# Designing a minibinder for a Pasteurellaceae OmpA-like domain-containing protein

Target sequence: MIKNLAKLTAVAATSMMLAGCFSAKSINLDAPAPAVAPAPAKPAKEYTLSGDFLFDFDKSNLSAQGKSTLNRIAQELKAAGSSKVVVTGYTDRLGSAAYNLKLSQERANTAKAYLQAQGVKAKISAVGRGKANQVKACNGVSGDALKACLKPNRRVHIKAN

Starting binder: NYRLYFLTEPENDEIKEKMIEAFEEAIEFLDEEDDDDDEGEPNLISVEIDGKDYYMMFERVAA

Predicted complex (target, then binder):
């Protein structure tokens, strides 16, 4: 961590770090008591969606069922008044890490764009994590059975306040 | 802790600050369930600022 991004450490460069607007960004402070938002935010909404269901096979284009599901989620987010949304794409471990990273990012972006087109006004970030955080290892499985076993890893998370 | 890289170059310091803020907000949503075994793995994030998409890469680093 020698090379912080200059902006993150620039906050530490002046006594103005004591001003409230950057104090929540003191990343070099040890684990202070978790500085949870000053007021308890609305309960987080969380959705885990199958990538195979949301997208056309091996692509980042939404399927018809994917659009229908995201329509319902968009309505729920608008009704809840969500102000922040994070969409995270994950893949299985098959294929190259670079390919999976790109695919997961494209899928997250596609879902983000669709939610926005459906009127979600929240700030939406799209995150591609590739083969990170595998939820099912499927050790000792090969061939078509392996591809099927790894399905739970091919997913999109949507998390909102 | 994270290391952040700009893949889309910010046009000015204001945009750079907005990119960093958006990244830090998104990470707070992610950290609750993270698998620490993924240190050093690259991740991509895009945020929209003033109608334009900005891309960054980040990786988890050892505490």
């Amino acid at each position: 961590m020698i090379k912080n991004l200059a902006k993150l450490t620039a906050v530490a460069a002046t006594s103005m770090m004591l001003a409230g607007c950057f104090s929540a960004k003191s990343i070099n402070l040890d684990a202070p008591a978790p500085a949870v938002a000053p007021a308890p935010a609305k309960p987080a909404k969380e959705y885990t969606l199958s990538g195979d269901f949301l997208f056309d096979f091996d692509k980042s284009n939404l399927s018809a069922q994917g659009k229908s599901t995201l329509n319902r989620i968009a309505q729920e987010l608008k009704a809840a008044g969500s102000s922040k949304v994070v969409v995270t794409g994950y893949t299985d471990r098959l294929g190259s890490a670079a390919y999976n990273l790109k695919l997961s990012q494209e899928r997250a972006n596609t879902a983000k764009a669709y939610l926005q087109a459906q009127g979600v006004k929240a700030k939406i970030s799209a995150v591609g994590r590739g083969k990170a955080n595998q939820v099912k290892a499927c050790n000792g499985v090969s061939g078509d059975a392996l591809k099927a076993c790894l399905k739970p890893n091919r997913r999109v998370h949507i998390k909102a306040n | 802790n994270y290391r952040l890289y700009f893949l889309t170059e910010p046009e000015n310091d204001e945009i750079k600050e907005k990119m960093i803020e958006a990244f830090e907000e998104a990470i707070e949503f992610l950290d609750e369930e993270d698998d620490d075994d993924d240190e050093g793995e690259p991740n991509l994030i895009s945020v929209e600022i003033d109608g334009k998409d900005y891309y960054m890469m980040f990786e988890r680093v050892a505490a």

All structures and binding outcomes here are computed predictions, and none comes from an experiment.

## Helix 1 and the target's lysines

Step 1 applies p.Glu25Asp and p.Glu48Asp to the starting binder, the first template. Glu25, in helix 1, forms a salt bridge with target Lys123, and Glu48, in strand 2, hydrogen-bonds to target Gln116. The modelled interaction gets stronger, and this design becomes the template. The binder resettles with Asp25 paired to target Lys84, while its Glu21 takes over Lys123 and Asp48 only brushes the surface. Engaging both lysines may explain the gain, though neither change is tested alone.

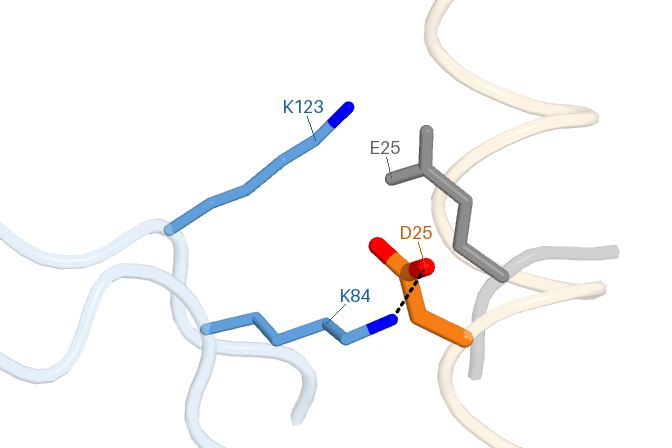
The p.Glu25Asp change with target Lys84 and Lys123, showing the old side chain in gray, the new in orange and target residues in blue. The close-ups each come from a single predicted structure, whose polar contacts are dashed; some don't hold up in repeat predictions, and the text doesn't count them.

Step 2 makes p.Glu21Arg and p.Phe29Gln in helix 1. Glu21 pairs with target Lys123, while Phe29 lies against target Val86, Lys159, Ala160 and Asn161 and makes a backbone hydrogen bond to Lys159. Together they are predicted to diminish binding sharply, so the template stays. The binder docks differently, with Arg21 near the like-charged Lys123 and Gln29 grazing the target. Repulsion and lost nonpolar contact could both contribute.

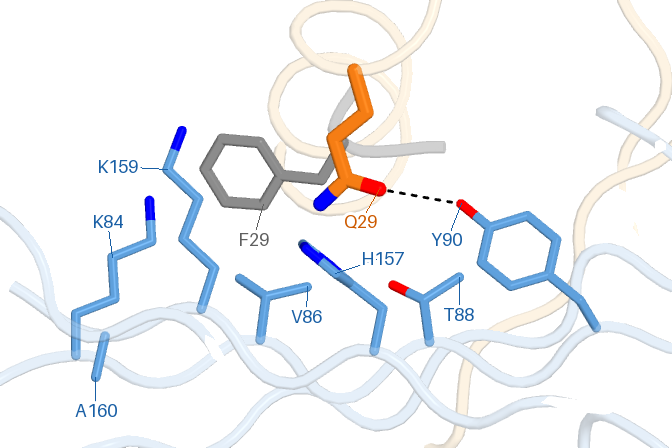
The p.Phe29Gln change with target residues including Val86, Thr88, His157 and Lys159.

In step 3, p.Ala22Met replaces a helix 1 residue that only skims target Lys123 and Ser125. This is expected to enhance affinity and is carried forward. Met22 rests against Lys123, and its longer nonpolar side chain probably covers the lysine's hydrocarbon stem. The gain comes even though binder Glu21 loses its salt bridge in the adjusted fit.

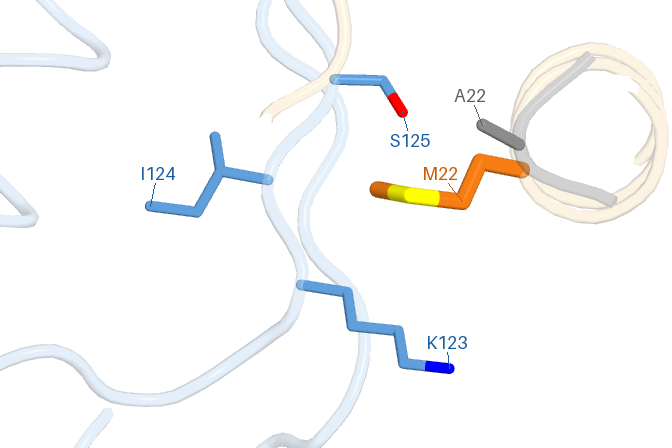
The p.Ala22Met change with target Lys123, Ile124 and Ser125, the old binder overlaid on the new pose.

## The strands and the end of helix 1

Step 4 tries p.Met57Gln in strand 3, where the methionine has no lasting contact with the target. Predicted binding is essentially unchanged, and the change is not kept. Gln57 also stays out of the interface, which probably explains the indifference.

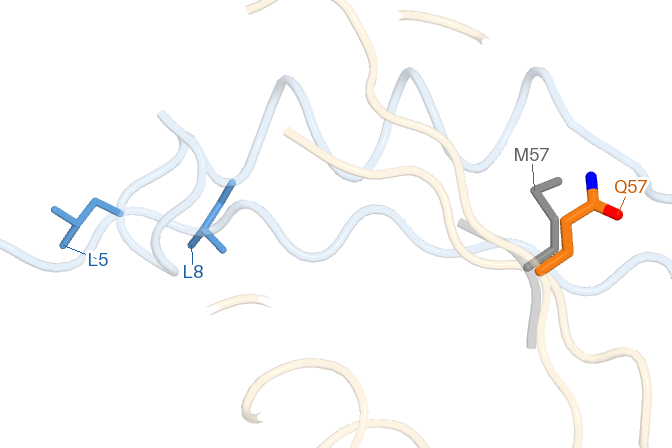
The p.Met57Gln change with target Leu5 and Leu8.

Step 5 combines p.Phe29Lys with p.Asn43Gly and p.Leu44Phe in strand 2. Phe29 covers target Val86, Lys159 and Ala160, and Asn43 hydrogen-bonds to target Arg129. Leu44 touches target Leu101 and Gln105 and pairs its backbone with Gly128. The modelled interaction gets much weaker, and all three are dropped. Phe44 keeps the leucine's contacts, but Gly43 loses the Arg129 bond and Lys29 sets a positive charge against Lys159. Either could be costly, as could glycine's flexibility within a strand.

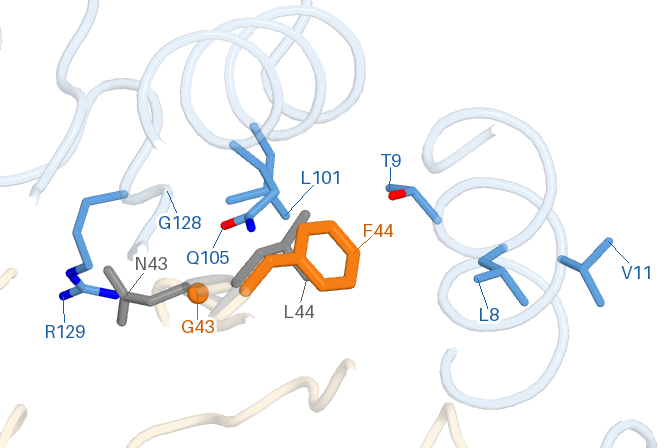
The p.Leu44Phe and p.Asn43Gly changes with target residues including Leu101, Gln105, Gly128 and Arg129.

Step 6 brings p.Lys18Glu and p.Phe29Val in helix 1, plus p.Asp34Met in the following loop. Lys18 has no regular partner, Phe29 sits on the Val86 patch of the target, and Asp34 is salt-bridged to target Arg129. The set is predicted to boost binding greatly and gives the new template. Glu18 pairs with target Lys123, and Val29 retains contact with Val86 and Lys159. Met34 lies along Arg129, while binder Glu33 takes up that salt bridge and hydrogen-bonds to target Asn133. Better charge matching is a plausible cause, but the credit cannot be divided.

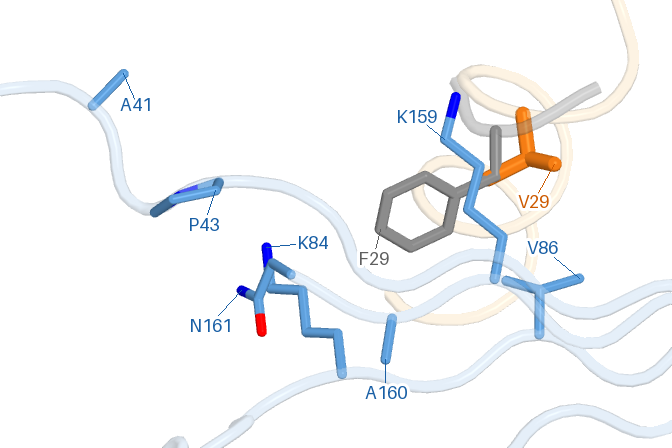
The p.Phe29Val change with target residues including Lys84, Val86 and Lys159.

## The middle and margins of helix 1

Step 7 pairs p.Lys16Arg, at a position free of persistent contacts, with p.Leu30Val, where the leucine touches target Thr88 and Val127. Expected affinity holds about level, and the template stands. Arg16 comes near the like-charged target Lys25, and Val30 meets Val127 and Arg129. Keeping a nonpolar group on Val127 may be enough here.

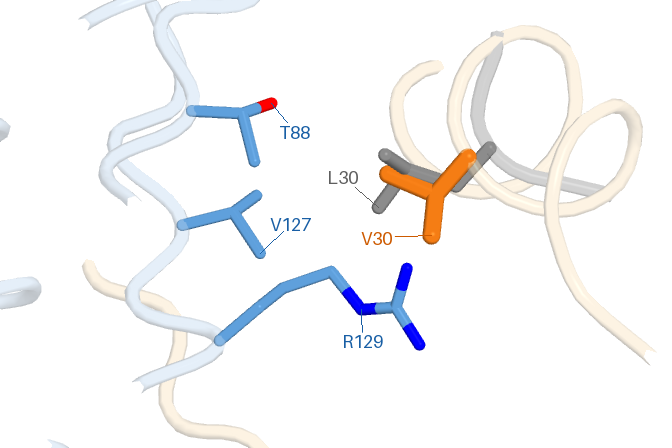
The p.Leu30Val change with target Thr88, Val127 and Arg129, the old binder overlaid on the new pose.

Step 8 introduces p.Ile27Leu in helix 1 and p.Asp37Glu in the loop. Neither original residue consistently reaches the target. The modelled interaction is much the same, so neither change is retained. Leu27 finds target Pro32, outside the main site, and Glu37 remains unengaged. Both preserve the side chain's character, which likely limits their effect.

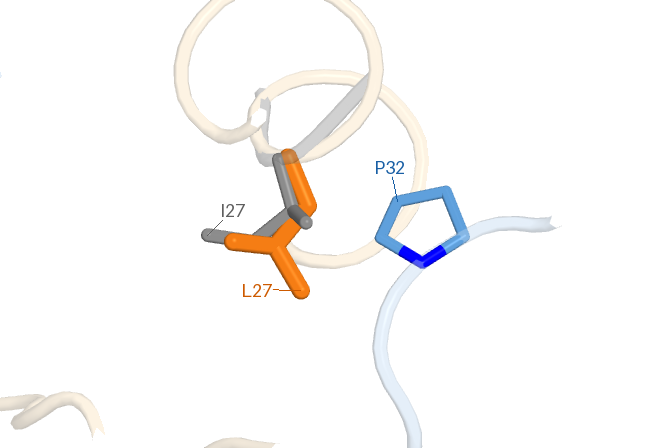
The p.Ile27Leu change with target Pro32, the old binder overlaid on the new pose.

## Around target Val127 and the strand edge

Step 9 alters strand 2 with p.Asn43Glu and p.Ile45Trp. Asn43 hydrogen-bonds to target Arg129, and Ile45 lies over target Ser125 and Val127. The pair is expected to reduce affinity substantially and is set aside. Glu43 gains a salt bridge to Arg129, and Trp45 touches Val127 and Arg129, but binder Glu18, Met22 and Leu30 lose contacts. The bulky tryptophan may be pushing helix 1 out of place.

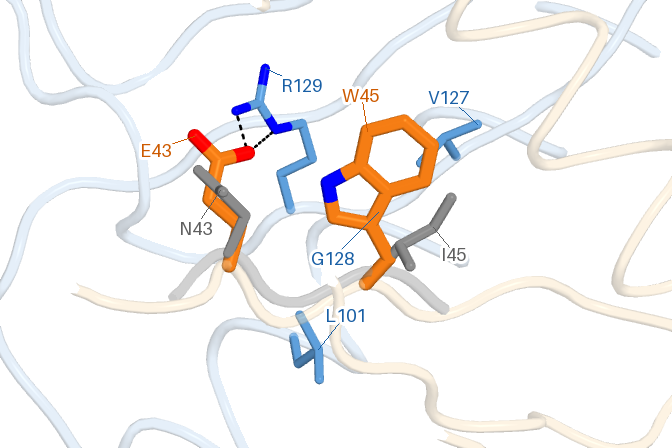
The p.Ile45Trp and p.Asn43Glu changes with target Leu101, Val127, Gly128 and Arg129, the old binder overlaid on the new pose.

Step 10 makes only p.Phe58Leu, in strand 3, where the ring rests on target Val127. Predicted binding is greatly diminished, leaving the template in place. Leu58 no longer holds onto the target, and as the binder moves, its Glu33 loses the bonds to target Arg129 and Asn133. The phenyl ring seems to fill a space that leucine cannot, perhaps bracing the neighbouring contacts too.

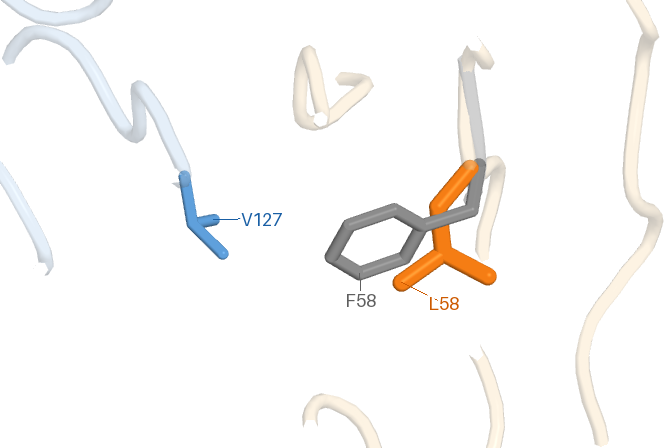
The p.Phe58Leu change with target Val127.

Step 11 groups p.Glu24Asp, p.Val29Ile and p.Ser46Ala. Glu24 has no settled partner, and Val29 touches target Val86 and Lys159. Ser46, in strand 2, hydrogen-bonds to target Gln105, Asn109 and Lys112 and pairs its backbone with Ala126. The modelled interaction becomes far weaker, and the changes are discarded. Asp24 stays free, and Ile29 keeps the valine's partners while adding a backbone bond to Lys159. Ala46 lacks the hydroxyl, and its backbone now pairs with target Gly128. This suggests that the strand slips out of register, although the serine change is not isolated.

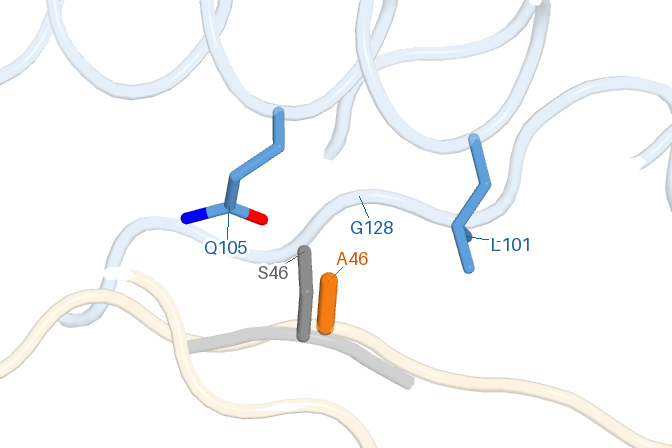
The p.Ser46Ala change with target Leu101, Gln105 and Gly128, the old binder overlaid on the new pose.

## Helix 1, the loop and the adjoining strands

In step 12, p.Glu24Arg reverses the charge of a helix 1 residue that makes no sustained target contact. Expected affinity hardly moves, and the template is unchanged. Arg24 touches target Leu29, and the binder's N-terminal residues meet target Ile27 and Ala31. These contacts lie outside the main site and apparently add little.

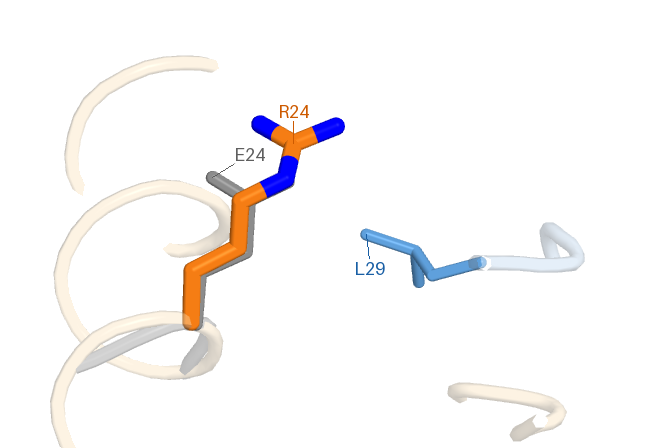
The p.Glu24Arg change with target Leu29, the old binder overlaid on the new pose.

Step 13 joins p.Val29Ile with p.Val47Pro in strand 2. Val29 contacts target Val86 and Lys159, and Val47 sits against target Ser125. This combination is predicted to diminish binding and is not adopted. Ile29 has the same partners, while Pro47 only grazes the target and binder Glu33 loses its salt bridge to target Arg129. Proline, with its constrained backbone and missing amide hydrogen, may distort the strand, but the isoleucine could share responsibility.

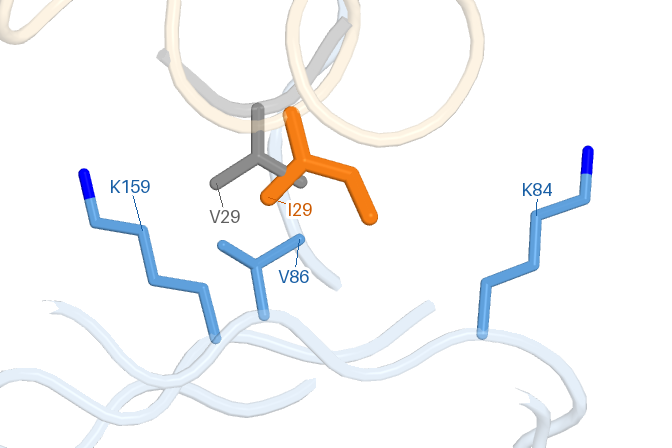
The p.Val29Ile change with target Lys84, Val86 and Lys159, the old binder overlaid on the new pose.

Step 14 tests p.Met34Tyr and p.Phe58Trp. The loop's Met34 lies along target Arg129, and Phe58 covers target Val127. The modelled interaction gets much weaker, so both are left behind. Tyr34 loses touch with the target, while Trp58 spreads across Val127 and Arg129. Binder Leu30 leaves Val127, and Glu32 replaces Glu33 in bonding to target Tyr90 and Arg129. The larger ring may crowd this area, though losing Met34 could matter too.

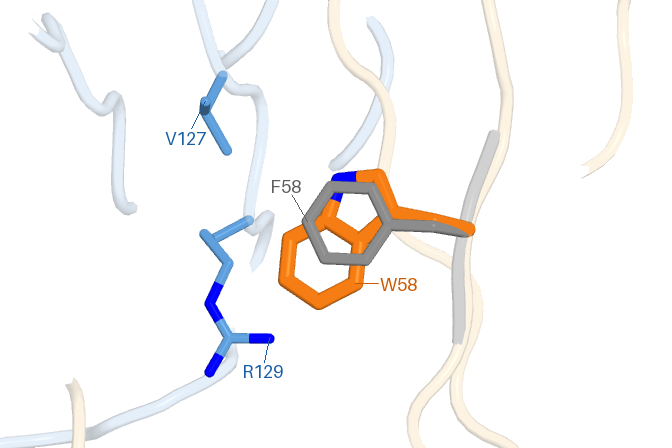
The p.Phe58Trp change with target Val127 and Arg129, the old binder overlaid on the new pose.

Step 15 takes p.Lys16Arg alone, at a helix 1 position with no stable target partner. No appreciable effect on binding is predicted, and the template remains. Arg16 stays clear of the target, which suggests that it was not masking a large effect of p.Leu30Val in step 7.

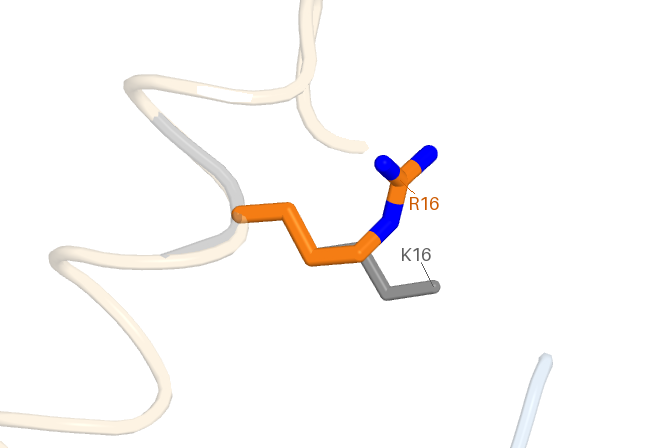
The p.Lys16Arg change, with the old binder overlaid on the new pose and no target residue near enough to draw.

Step 16 combines p.Glu28Asp, p.Asp48Lys and p.Phe58Tyr. Glu28, in helix 1, is unengaged, Asp48 touches target Gln116, and Phe58 touches target Val127. The changes are expected to reduce affinity severely and are not kept. Asp28 brushes target Lys159, Lys48 moves to target Gln105 and Asn109, and Tyr58 leaves Val127 to hydrogen-bond with target Arg129. Binder Glu18 and Met22 both lose target Lys123. The added hydroxyl and the charge reversal near target Lys112 are both plausible causes.

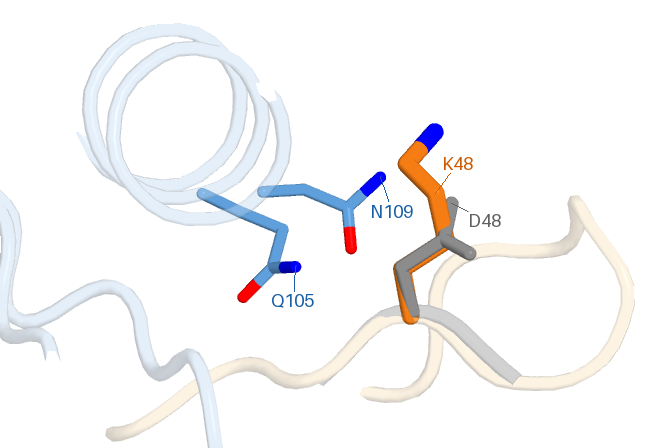
The p.Asp48Lys change with target Gln105 and Asn109, the old binder overlaid on the new pose.

## The interface as a whole

The best design comes from step 6 and carries p.Lys18Glu, p.Ala22Met, p.Glu25Asp, p.Phe29Val, p.Asp34Met and p.Glu48Asp. It is predicted to bind far more strongly than the starting binder, with a confidently modelled interface.

Final binder: NYRLYFLTEPENDEIKEEMIEMFEDAIEVLDEEMDDDDEGEPNLISVDIDGKDYYMMFERVAA

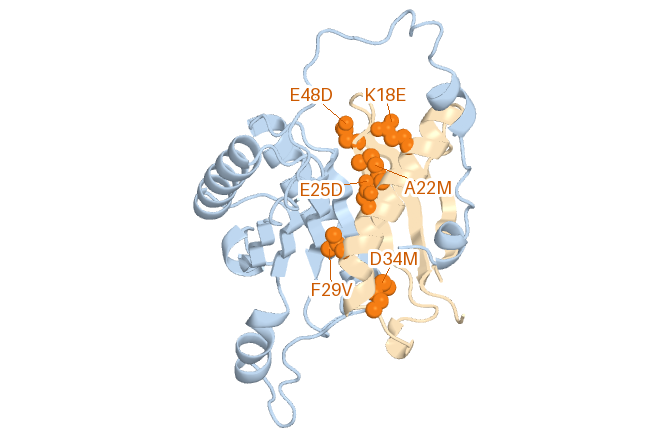
The final complex, with the target in pale blue, the binder in pale orange and side chains that differ from the start as orange spheres.

The predictions favor a binder strand paired along the target's sheet edge, with Leu44 bonded to target Gly128 and Ser46 to target Ala126. A small hydroxyl side chain at binder position 46 also reaches target Gln105, Asn109 and Lys112, and Asn43 supplies a hydrogen bond to target Arg129.

Nonpolar side chains of fitting size cover the sheet face. Binder Phe58, Ile45 and Leu30 surround target Val127, Ala26 and Val29 meet target Val86, and Met22 lies on target Lys123. Single changes support Phe58 and Met22 most directly. Around this patch, the models favor acids facing the target's positive charges: Glu18 for Lys123, Asp25 for Lys84, Glu33 and Asp38 for Arg129, and Asp53 for Lys112.

The clearest thing to avoid is leucine in place of Phe58. Evidence from combined changes also argues against larger rings at binder positions 45 and 58, glycine or proline in strand 2, loss of the Ser46 hydroxyl, and positive charges at 21, 29 or 48. The substitutions tried at peripheral positions 16, 27, 37 and 57, like arginine at 24, make little predicted difference.